Swapping side chains on a minibinder for a DUF7674 family protein

The target is a DUF7674 family protein from Proteiniphilum.

Target sequence: MKPRLDQYFKRWIPEAYSYDITNKEIDKEVEDYKILHYLGWFCAKHFGELKASEILKMITSLYESEDLFIQNAIENEFLTVLTFNLGVDNLIEIIKTLPQDLQTVYIKVLLEITKEKKI

Starting binder sequence: MKIIKQILNQLKAAESKAINIFLTILEKLAKKGGISLIKLFSSDEEAIGKLGDDDQALLKLLYFAYDTMKELRKLIKEVEEEIEEEEA

Structure prediction before any mutation:
Amino acid sequence: MKPRLDQYFKRWIPEAYSYDITNKEIDKEVEDYKILHYLGWFCAKHFGELKASEILKMITSLYESEDLFIQNAIENEFLTVLTFNLGVDNLIEIIKTLPQDLQTVYIKVLLEITKEKKI
Amino acid sequence: MKIIKQILNQLKAAESKAINIFLTILEKLAKKGGISLIKLFSSDEEAIGKLGDDDQALLKLLYFAYDTMKELRKLIKEVEEEIEEEEA
């Protein structure tokens, strides 16, 4: 069964779910991407705060669930937005707190994001 | 097997060293001022060419550490899958 992001985050970050609900045709996978995008921004803006730290732990647990869709969404949305909104010192600090296999994943995402920005 | 698990542990230790080298070099380059995260990772040849020789060498070492950790992670995953299959 695929993990449901709203079961993890809707109570903790209700403002991430404050989009226009009259658009009832939003694909669930598109919704998950939008939520992870917002969470990446939130964790960067509130870096060091308890709520942001708890979100990082939940993202780590979701990544370790080994659901391929969720792993790709975390890499493409959450980690990407986090990277663009943090300074280097804070990025290094976050990477050092991750389990070793996630440290390599985050570094890969970091480098791939910047290479996709054409020159 | 005991030997394959010892090799796995040595691969993980090597990956950890490569990650630490990567992060150490990244911190040094970020402290040089004027070098943004985008410039460090963009492969922009004009921006890279404006770096001093020492900084270009550090950037080359940064990418080497990254390639090393990426290859080690791939090998670690393959070895872990072999161990898991034999113990299943």

Nothing here is measured in a lab: every structure and every outcome is a computed prediction.

1. The first variant changes the binder's aspartate 44 to glycine, tyrosine 63 to leucine and arginine 73 to lysine. Asp44 sits in a loop without a lasting contact, while on helix 4, Tyr63 grazes target Leu111 and Arg73 rests against target Asp101 and Thr104. In simulations of the complex, this variant is predicted to bind far less favorably than the starting binder, which remains the working design. The model cannot place it reliably, so there are no new contacts to explain the loss.

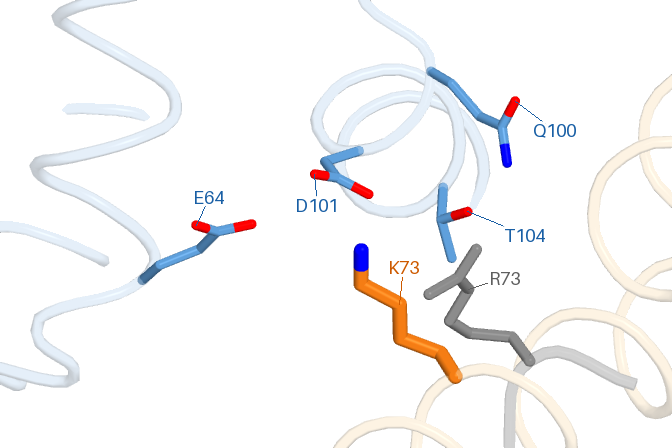
Arginine 73 to lysine near target Glu64, Gln100, Asp101 and Thr104, with the old side chain gray, the new one orange and target residues blue. These views use one predicted model apiece and draw its polar contacts as dashes; a bond that most other predictions lack is treated as absent in the text.

2. Next come isoleucine 19 to valine and glutamate 27 to tyrosine on helix 1, with isoleucine 38 to valine on helix 2. Ile19 leans on target Gln103, Glu27 meets target Ile92 near the similarly charged Asp89, and Ile38 brushes target Thr114 and Lys117. With these swaps in place, predicted binding is far weaker than for the working design. No dependable complex emerges. Trimming two isoleucines may cost more than removing a charge repulsion gains.

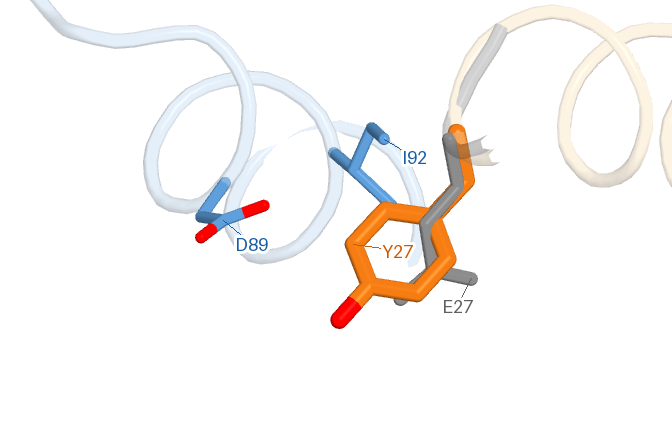
Glutamate 27 to tyrosine, overlaid on the earlier pose, beside target Asp89 and Ile92.

3. This variant changes isoleucine 7 to lysine on helix 1, plus lysine 74 to arginine and valine 79 to threonine on helix 4. None of these consistently touches the target. By the model's reckoning, it is about as good a binder as the working design, which stays unchanged. The new side chains also remain off the target, probably explaining the tolerance, although binder Met69 picks up contact with target Thr104.

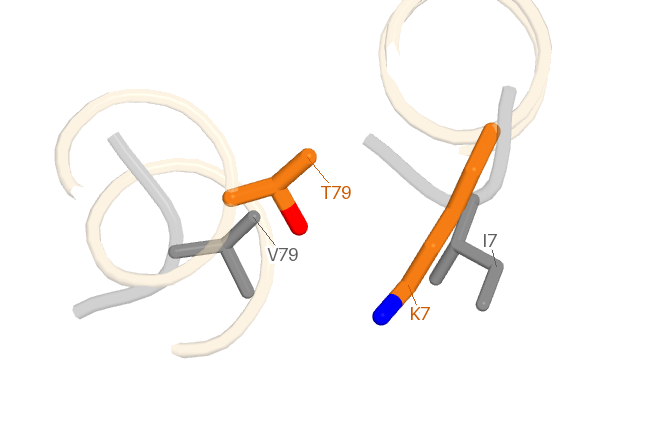
Isoleucine 7 to lysine and valine 79 to threonine, with no target residue close enough to draw.

4. The swaps are phenylalanine 22 to tyrosine, phenylalanine 41 to leucine, tyrosine 63 to phenylalanine and methionine 69 to tyrosine. Phe22 on helix 1 covers target Ile107 and Leu111. Phe41 on helix 2 lies against target Leu110, Leu111 and Thr114, with a backbone hydrogen bond to the last. Tyr63 skims target Leu111, and Met69 meets target Ile107. Applied together, the swaps are predicted to yield a far looser binder, with no trustworthy placement. This largely nonpolar patch may be sensitive to altered shapes or added hydroxyl groups.

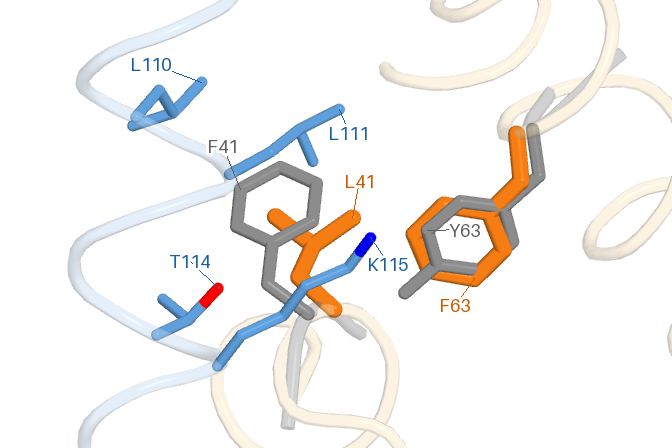
Phenylalanine 41 to leucine and tyrosine 63 to phenylalanine, overlaid on the earlier pose, with target Leu110, Leu111, Thr114 and Lys115.

5. Glutamate 15 to aspartate joins phenylalanine 41 to asparagine and methionine 69 to isoleucine. Glu15 on helix 1 hydrogen-bonds to target Gln100 and Thr104, while the other two cover the nonpolar patch. In simulations, the variant is predicted to bind less favorably than the working design, and it is set aside. The binder shifts: Asp15 keeps only the bond to target Gln100, Asn41 just reaches target Thr114 and Lys115, and Ile69 grazes target Thr104. Shorter reach and lost nonpolar surface probably outweigh gains such as a hydrogen bond from binder Arg73 to the backbone of target Gln100.

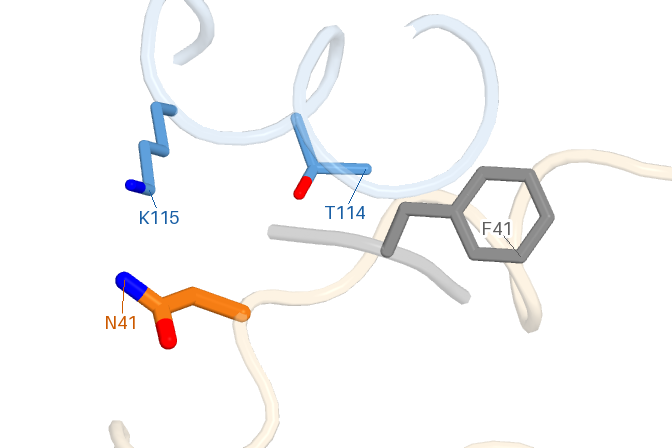
Phenylalanine 41 to asparagine near target Thr114 and Lys115, with the old binder overlaid on the new pose.

6. Here the swaps are glutamate 15 to asparagine, aspartate 44 to isoleucine and arginine 73 to leucine. Between them, Glu15 and Arg73 engage target Gln100, Asp101 and Thr104, while Asp44 has no regular partner. With these in place, computed binding is far weaker than for the working design. The binder's position becomes uncertain, perhaps because two side chains serving the same polar patch change at once.

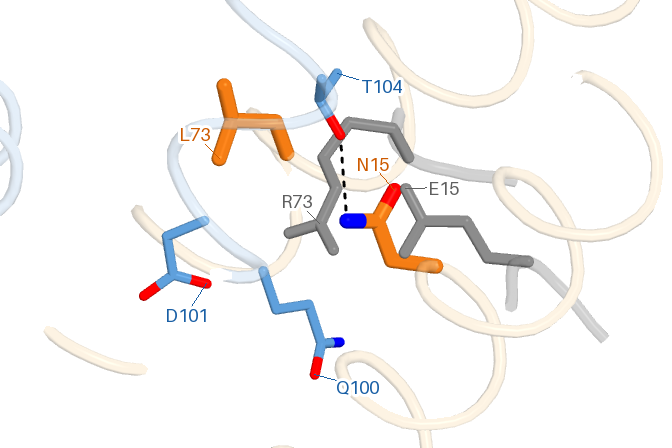
Glutamate 15 to asparagine and arginine 73 to leucine, with target Gln100, Asp101 and Thr104.

7. This variant changes lysine 12 to arginine, serine 42 to alanine, lysine 77 to arginine and glutamate 81 to arginine. Lys12 on helix 1 shares a backbone hydrogen bond with target Gln100, and Ser42 on helix 2 brushes target Thr114. Lys77 and Glu81 on helix 4 make no lasting contact. By the model's reckoning, the variant is a stronger binder, and it becomes the working design. Arg12 keeps the hydrogen bond and adds a salt bridge to target Asp101, as does the unchanged binder Arg73. Ala42 settles against target Thr114, and Arg77 and Arg81 both pair with target Glu66. Long, positive side chains appear to suit these acidic residues, though no single swap can take the credit.

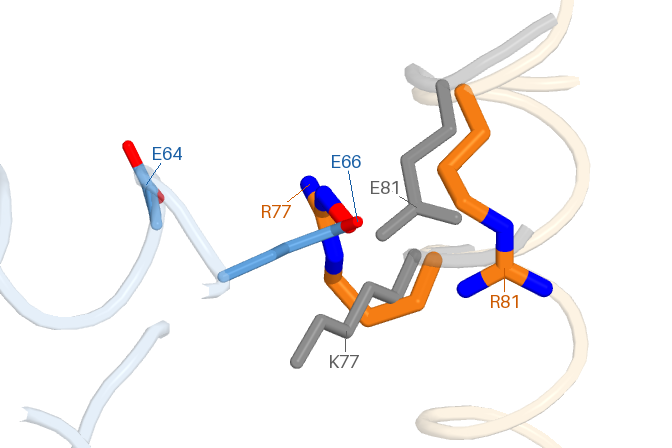
Lysine 77 to arginine and glutamate 81 to arginine near target Glu64 and Glu66, with the old binder overlaid on the new pose.

8. Next are serine 16 to aspartate, leucine 23 to phenylalanine, phenylalanine 41 to methionine and arginine 73 to isoleucine. On helix 1, Ser16 skims target Gln100 and Leu23 nestles among target Ile92, Ile95 and Lys96. Phe41 now meets target Leu91 and Leu111, and Arg73 pairs with target Asp101. These swaps yield a far looser binder in the model, without a credible bound arrangement. Losing a salt bridge while reshaping the nonpolar contacts is a plausible cause.

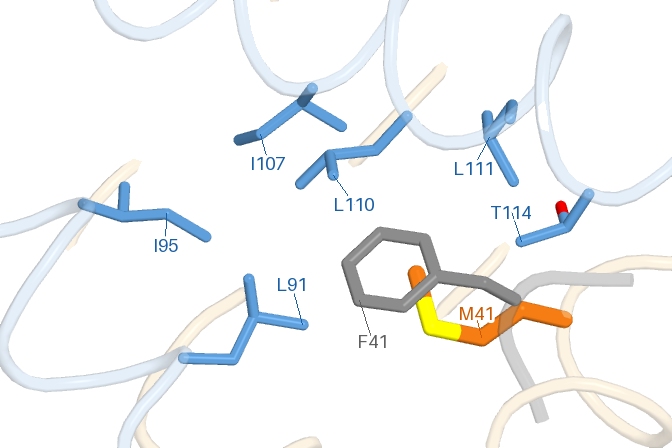
Phenylalanine 41 to methionine, overlaid on the earlier pose, among target Leu91, Ile95, Ile107, Leu110, Leu111 and Thr114.

9. Phenylalanine 22 to alanine comes with leucine 37 to phenylalanine. Phe22 presses on target Ile107, and Leu37 on helix 2 touches target Leu91. In simulations, the variant is predicted to bind far less favorably than the working design and cannot be positioned with confidence. Alanine may leave a hollow where the ring sat, and the larger residue at binder position 37 may crowd its neighbors.

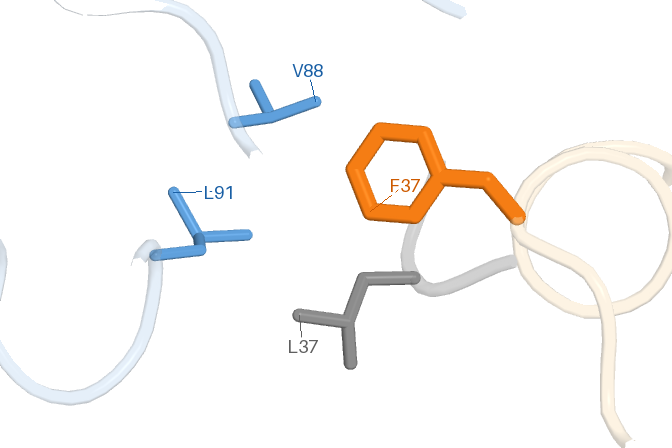
Leucine 37 to phenylalanine, overlaid on the earlier pose, beside target Val88 and Leu91.

10. The swaps are aspartate 44 to glutamate in the loop and tyrosine 63 to lysine on helix 4. Neither old residue has a stable target contact at this stage. With both in place, predicted binding is stronger, and this variant becomes the working design. Neither new residue engages the target, and binder Tyr66 loses its contact with target Lys108. The contacts do not explain the gain.

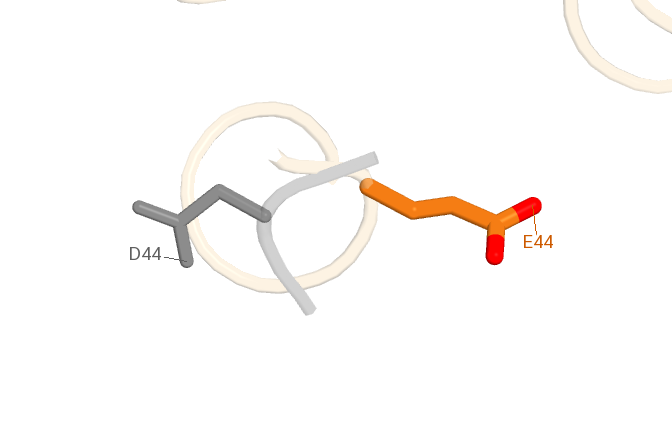
Aspartate 44 to glutamate, with the old binder overlaid on the new pose and no target residue close enough to draw.

11. This variant changes glutamate 15 to serine and phenylalanine 22 to leucine, both on helix 1. Glu15 hydrogen-bonds to target Gln100 and Thr104, and Phe22 covers target Ile107. By the model's reckoning, it is a far weaker binder than the working design, with no reliable complex to inspect. Serine is probably too short to make the same bonds, and leucine may not fill the ring's space.

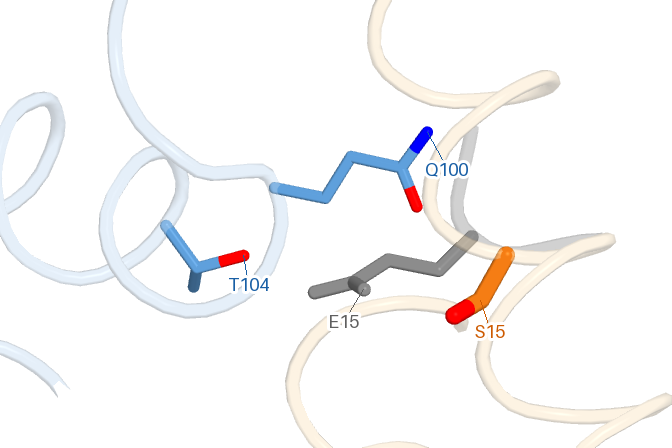
Glutamate 15 to serine, with target Gln100 and Thr104.

12. The next set is isoleucine 19 to proline, isoleucine 38 to lysine, phenylalanine 41 to isoleucine and arginine 73 to methionine. Ile19 lightly touches target Gln103, Thr104 and Ile107. Ile38 meets target Thr114, Phe41 meets target Leu111, and Arg73 bridges to target Asp101. Together the swaps are expected to yield a far looser binder, and its placement is unresolved. Proline may disrupt helix 1, and methionine cannot keep the salt bridge.

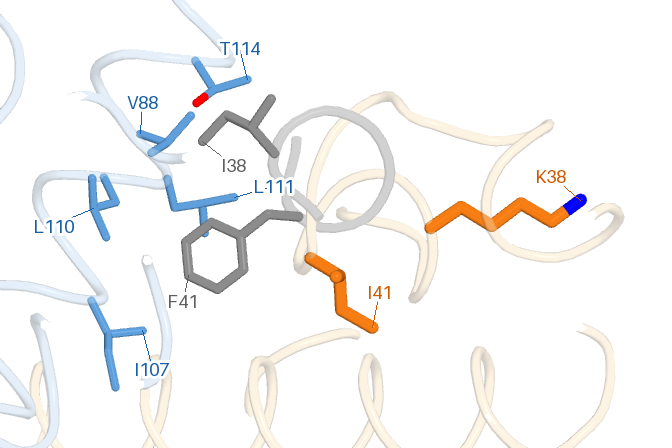
Isoleucine 38 to lysine and phenylalanine 41 to isoleucine, overlaid on the earlier pose, with target Val88, Ile107, Leu110, Leu111 and Thr114.

13. This variant changes lysine 39 to methionine, phenylalanine 41 to tyrosine, glutamate 46 to leucine and tyrosine 66 to valine. Lys39 on helix 2 grazes target Ile119, and Glu46 on helix 3 has no regular partner. Phe41 and helix 4's Tyr66 share target Leu111, with Tyr66 also covering target Ile107. In simulations, the variant is predicted to bind far less favorably than the working design and finds no convincing position. Shrinking one aromatic residue and adding a hydroxyl to another may spoil the nonpolar fit.

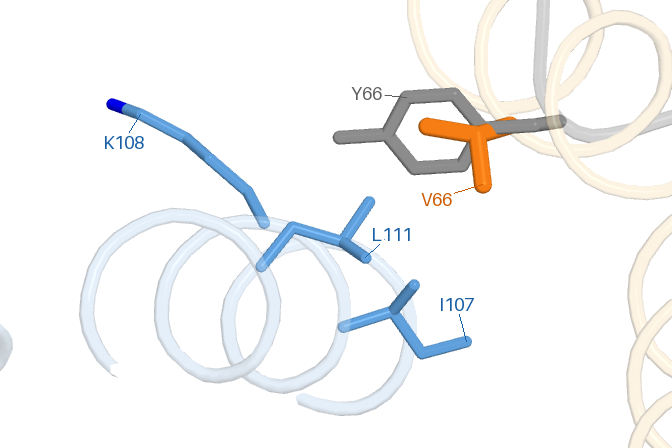
Tyrosine 66 to valine, with target Ile107, Lys108 and Leu111.

14. Alanine 30 to leucine on helix 1 joins leucine 37 to isoleucine and glutamate 80 to lysine. Ala30 and Leu37 currently lack lasting contacts, while Glu80 on helix 4 lies near target Glu64 and Asp101, which share its negative charge. With these swaps in place, modelled binding is stronger, and the variant becomes the working design. Lys80 forms salt bridges with both acids, and binder Arg73 gains one with target Glu64. Leu30 only brushes target Ile92, and Ile37 stays clear. Turning repulsion into attraction is the likeliest explanation, although that swap is not tested alone.

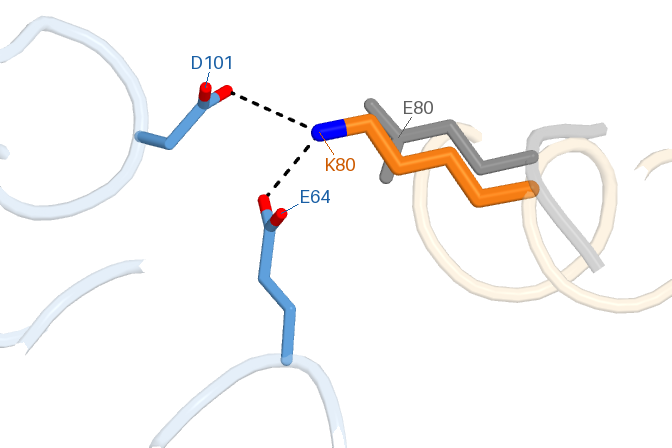
Glutamate 80 to lysine, with target Glu64 and Asp101.

15. On helix 4, aspartate 67 to alanine accompanies arginine 73 to tyrosine. Asp67 has no consistent contact, whereas Arg73 pairs with target Glu64 and Asp101 and leans on target Thr104. By the model's reckoning, the variant is about as good a binder as the working design, which is retained. Tyr73 lies against target Thr104 and Val105, Ala67 stays off the target, and binder Met69 regains target Ile107. The added packing may offset the lost salt bridges, especially with binder Lys80 available to both acids.

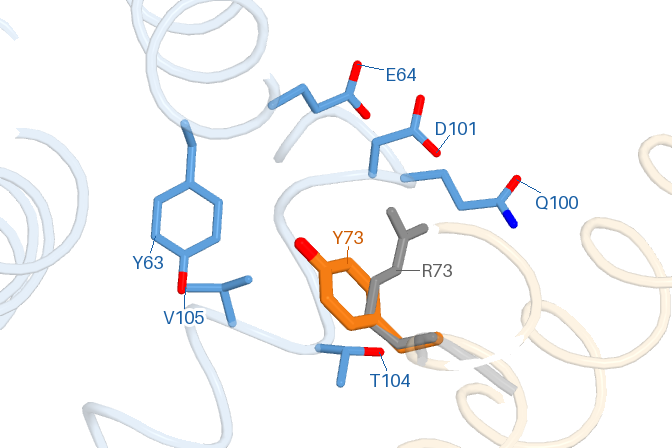
Arginine 73 to tyrosine among target Tyr63, Glu64, Gln100, Asp101, Thr104 and Val105.

16. Further along that helix, the swaps are arginine 77 to lysine, lysine 80 to phenylalanine and arginine 81 to asparagine. Arg77 now only skims target Glu66, Lys80 bridges to target Glu64 and Asp101, and Arg81 pairs with target Glu66. These swaps yield a far looser binder in the prediction. Phe80 makes no lasting contact, Asn81 just reaches target Glu66, and Lys77 grazes target Tyr63, Glu66 and Gln71. The vanished salt bridges probably account for the loss.

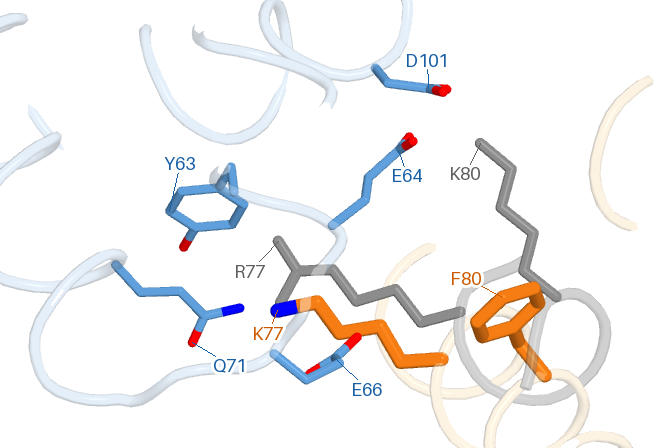
Arginine 77 to lysine and lysine 80 to phenylalanine, with target Tyr63, Glu64, Glu66, Gln71 and Asp101.

17. This variant changes lysine 31 to alanine on helix 1 and isoleucine 38 to phenylalanine on helix 2. Lys31 has no regular partner, and Ile38 lightly touches target Thr114. In simulations, the variant is predicted to bind about as favorably as the working design, and it is not carried forward. Ala31 remains out of contact, while Phe38 spreads over target Leu110, Leu111 and Thr114. Binder Ala42 loses target Lys115, so the ring may simply trade one contact for others.

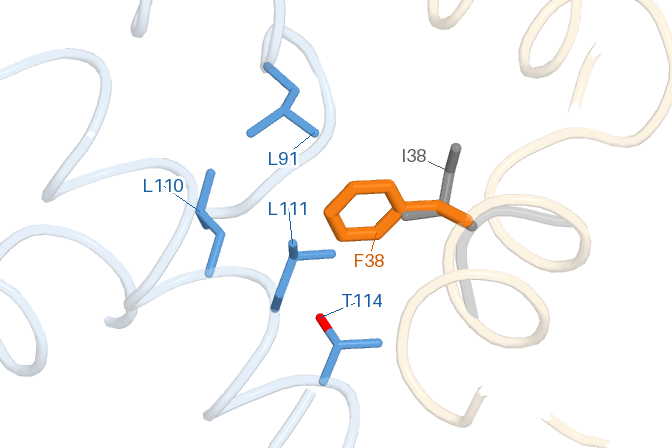
Isoleucine 38 to phenylalanine, with target Leu91, Leu110, Leu111 and Thr114.

18. The swaps are isoleucine 19 to phenylalanine, leucine 23 to valine, alanine 42 to tyrosine and arginine 77 to proline. Ile19 meets target Gln103, and Leu23 sits among target Ile92, Ile95 and Lys96. Ala42 fits against target Leu111, Thr114 and Lys115, and Arg77 brushes target Glu66. With these in place, predicted binding is far weaker than for the working design. The binder shifts: Phe19 picks up target Ile95 as Val23 loses it, Tyr42 gives up target Thr114, and Pro77 has no stable contact. Binder Arg12 and Glu15 lose their hydrogen bonds to target Gln100, and Arg12 also loses its salt bridge. The bulky rings may push the binder out of register, and proline may distort helix 4.

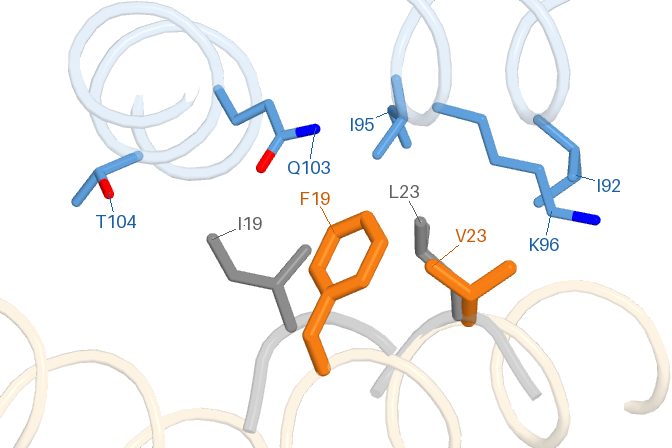
Leucine 23 to valine and isoleucine 19 to phenylalanine, with target Ile92, Ile95, Lys96, Gln103 and Thr104.

The best design overall is variant 14, which also carries the swaps of variants 7 and 10. Its interface is modelled with confidence, and it is predicted to bind far better than the starting binder.

Final binder sequence: MKIIKQILNQLRAAESKAINIFLTILEKLLKKGGISIIKLFASEEEAIGKLGDDDQALLKLLKFAYDTMKELRKLIREVKREIEEEEA

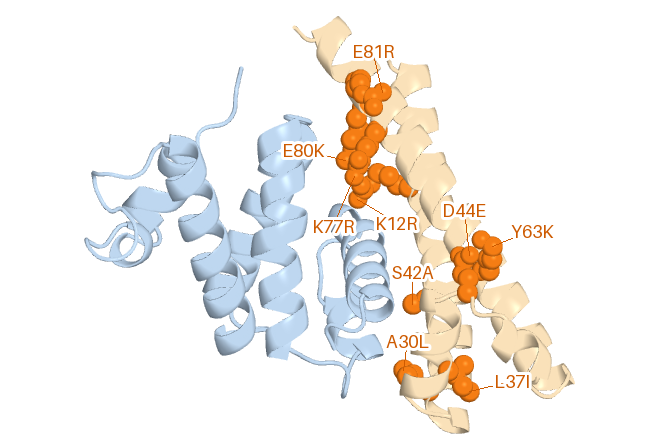
The whole final complex, with the target pale blue, the binder pale orange and side chains that differ from the start as orange spheres.

Against this target, the predictions favor long, positive side chains facing its Glu64, Glu66 and Asp101. Binder Arg12, Arg73, Lys80 and Arg81 supply these salt bridges. Tyrosine is tolerated at binder position 73 with Lys80 present, whereas variants with lysine, leucine, isoleucine or methionine there fare badly. A negative charge still has a place, since binder Glu15 reaches target Gln100 and Thr104, and every variant that shortens it loses predicted affinity.

The predictions also favor keeping the nonpolar fit: binder Phe22, Phe41 and Tyr66 over target Ile107 and Leu111, binder Leu23 against target Ile92 and Ile95, binder Ile19 on target Gln103, and a small residue at binder position 42 beside target Thr114. Extra bulk at binder position 38 brings no evident benefit. The models argue against replacing those aromatic residues, putting proline in the helices, or removing the positive charges at binder positions 80 and 81. Because every variant combines swaps, these preferences are inferred from patterns across variants.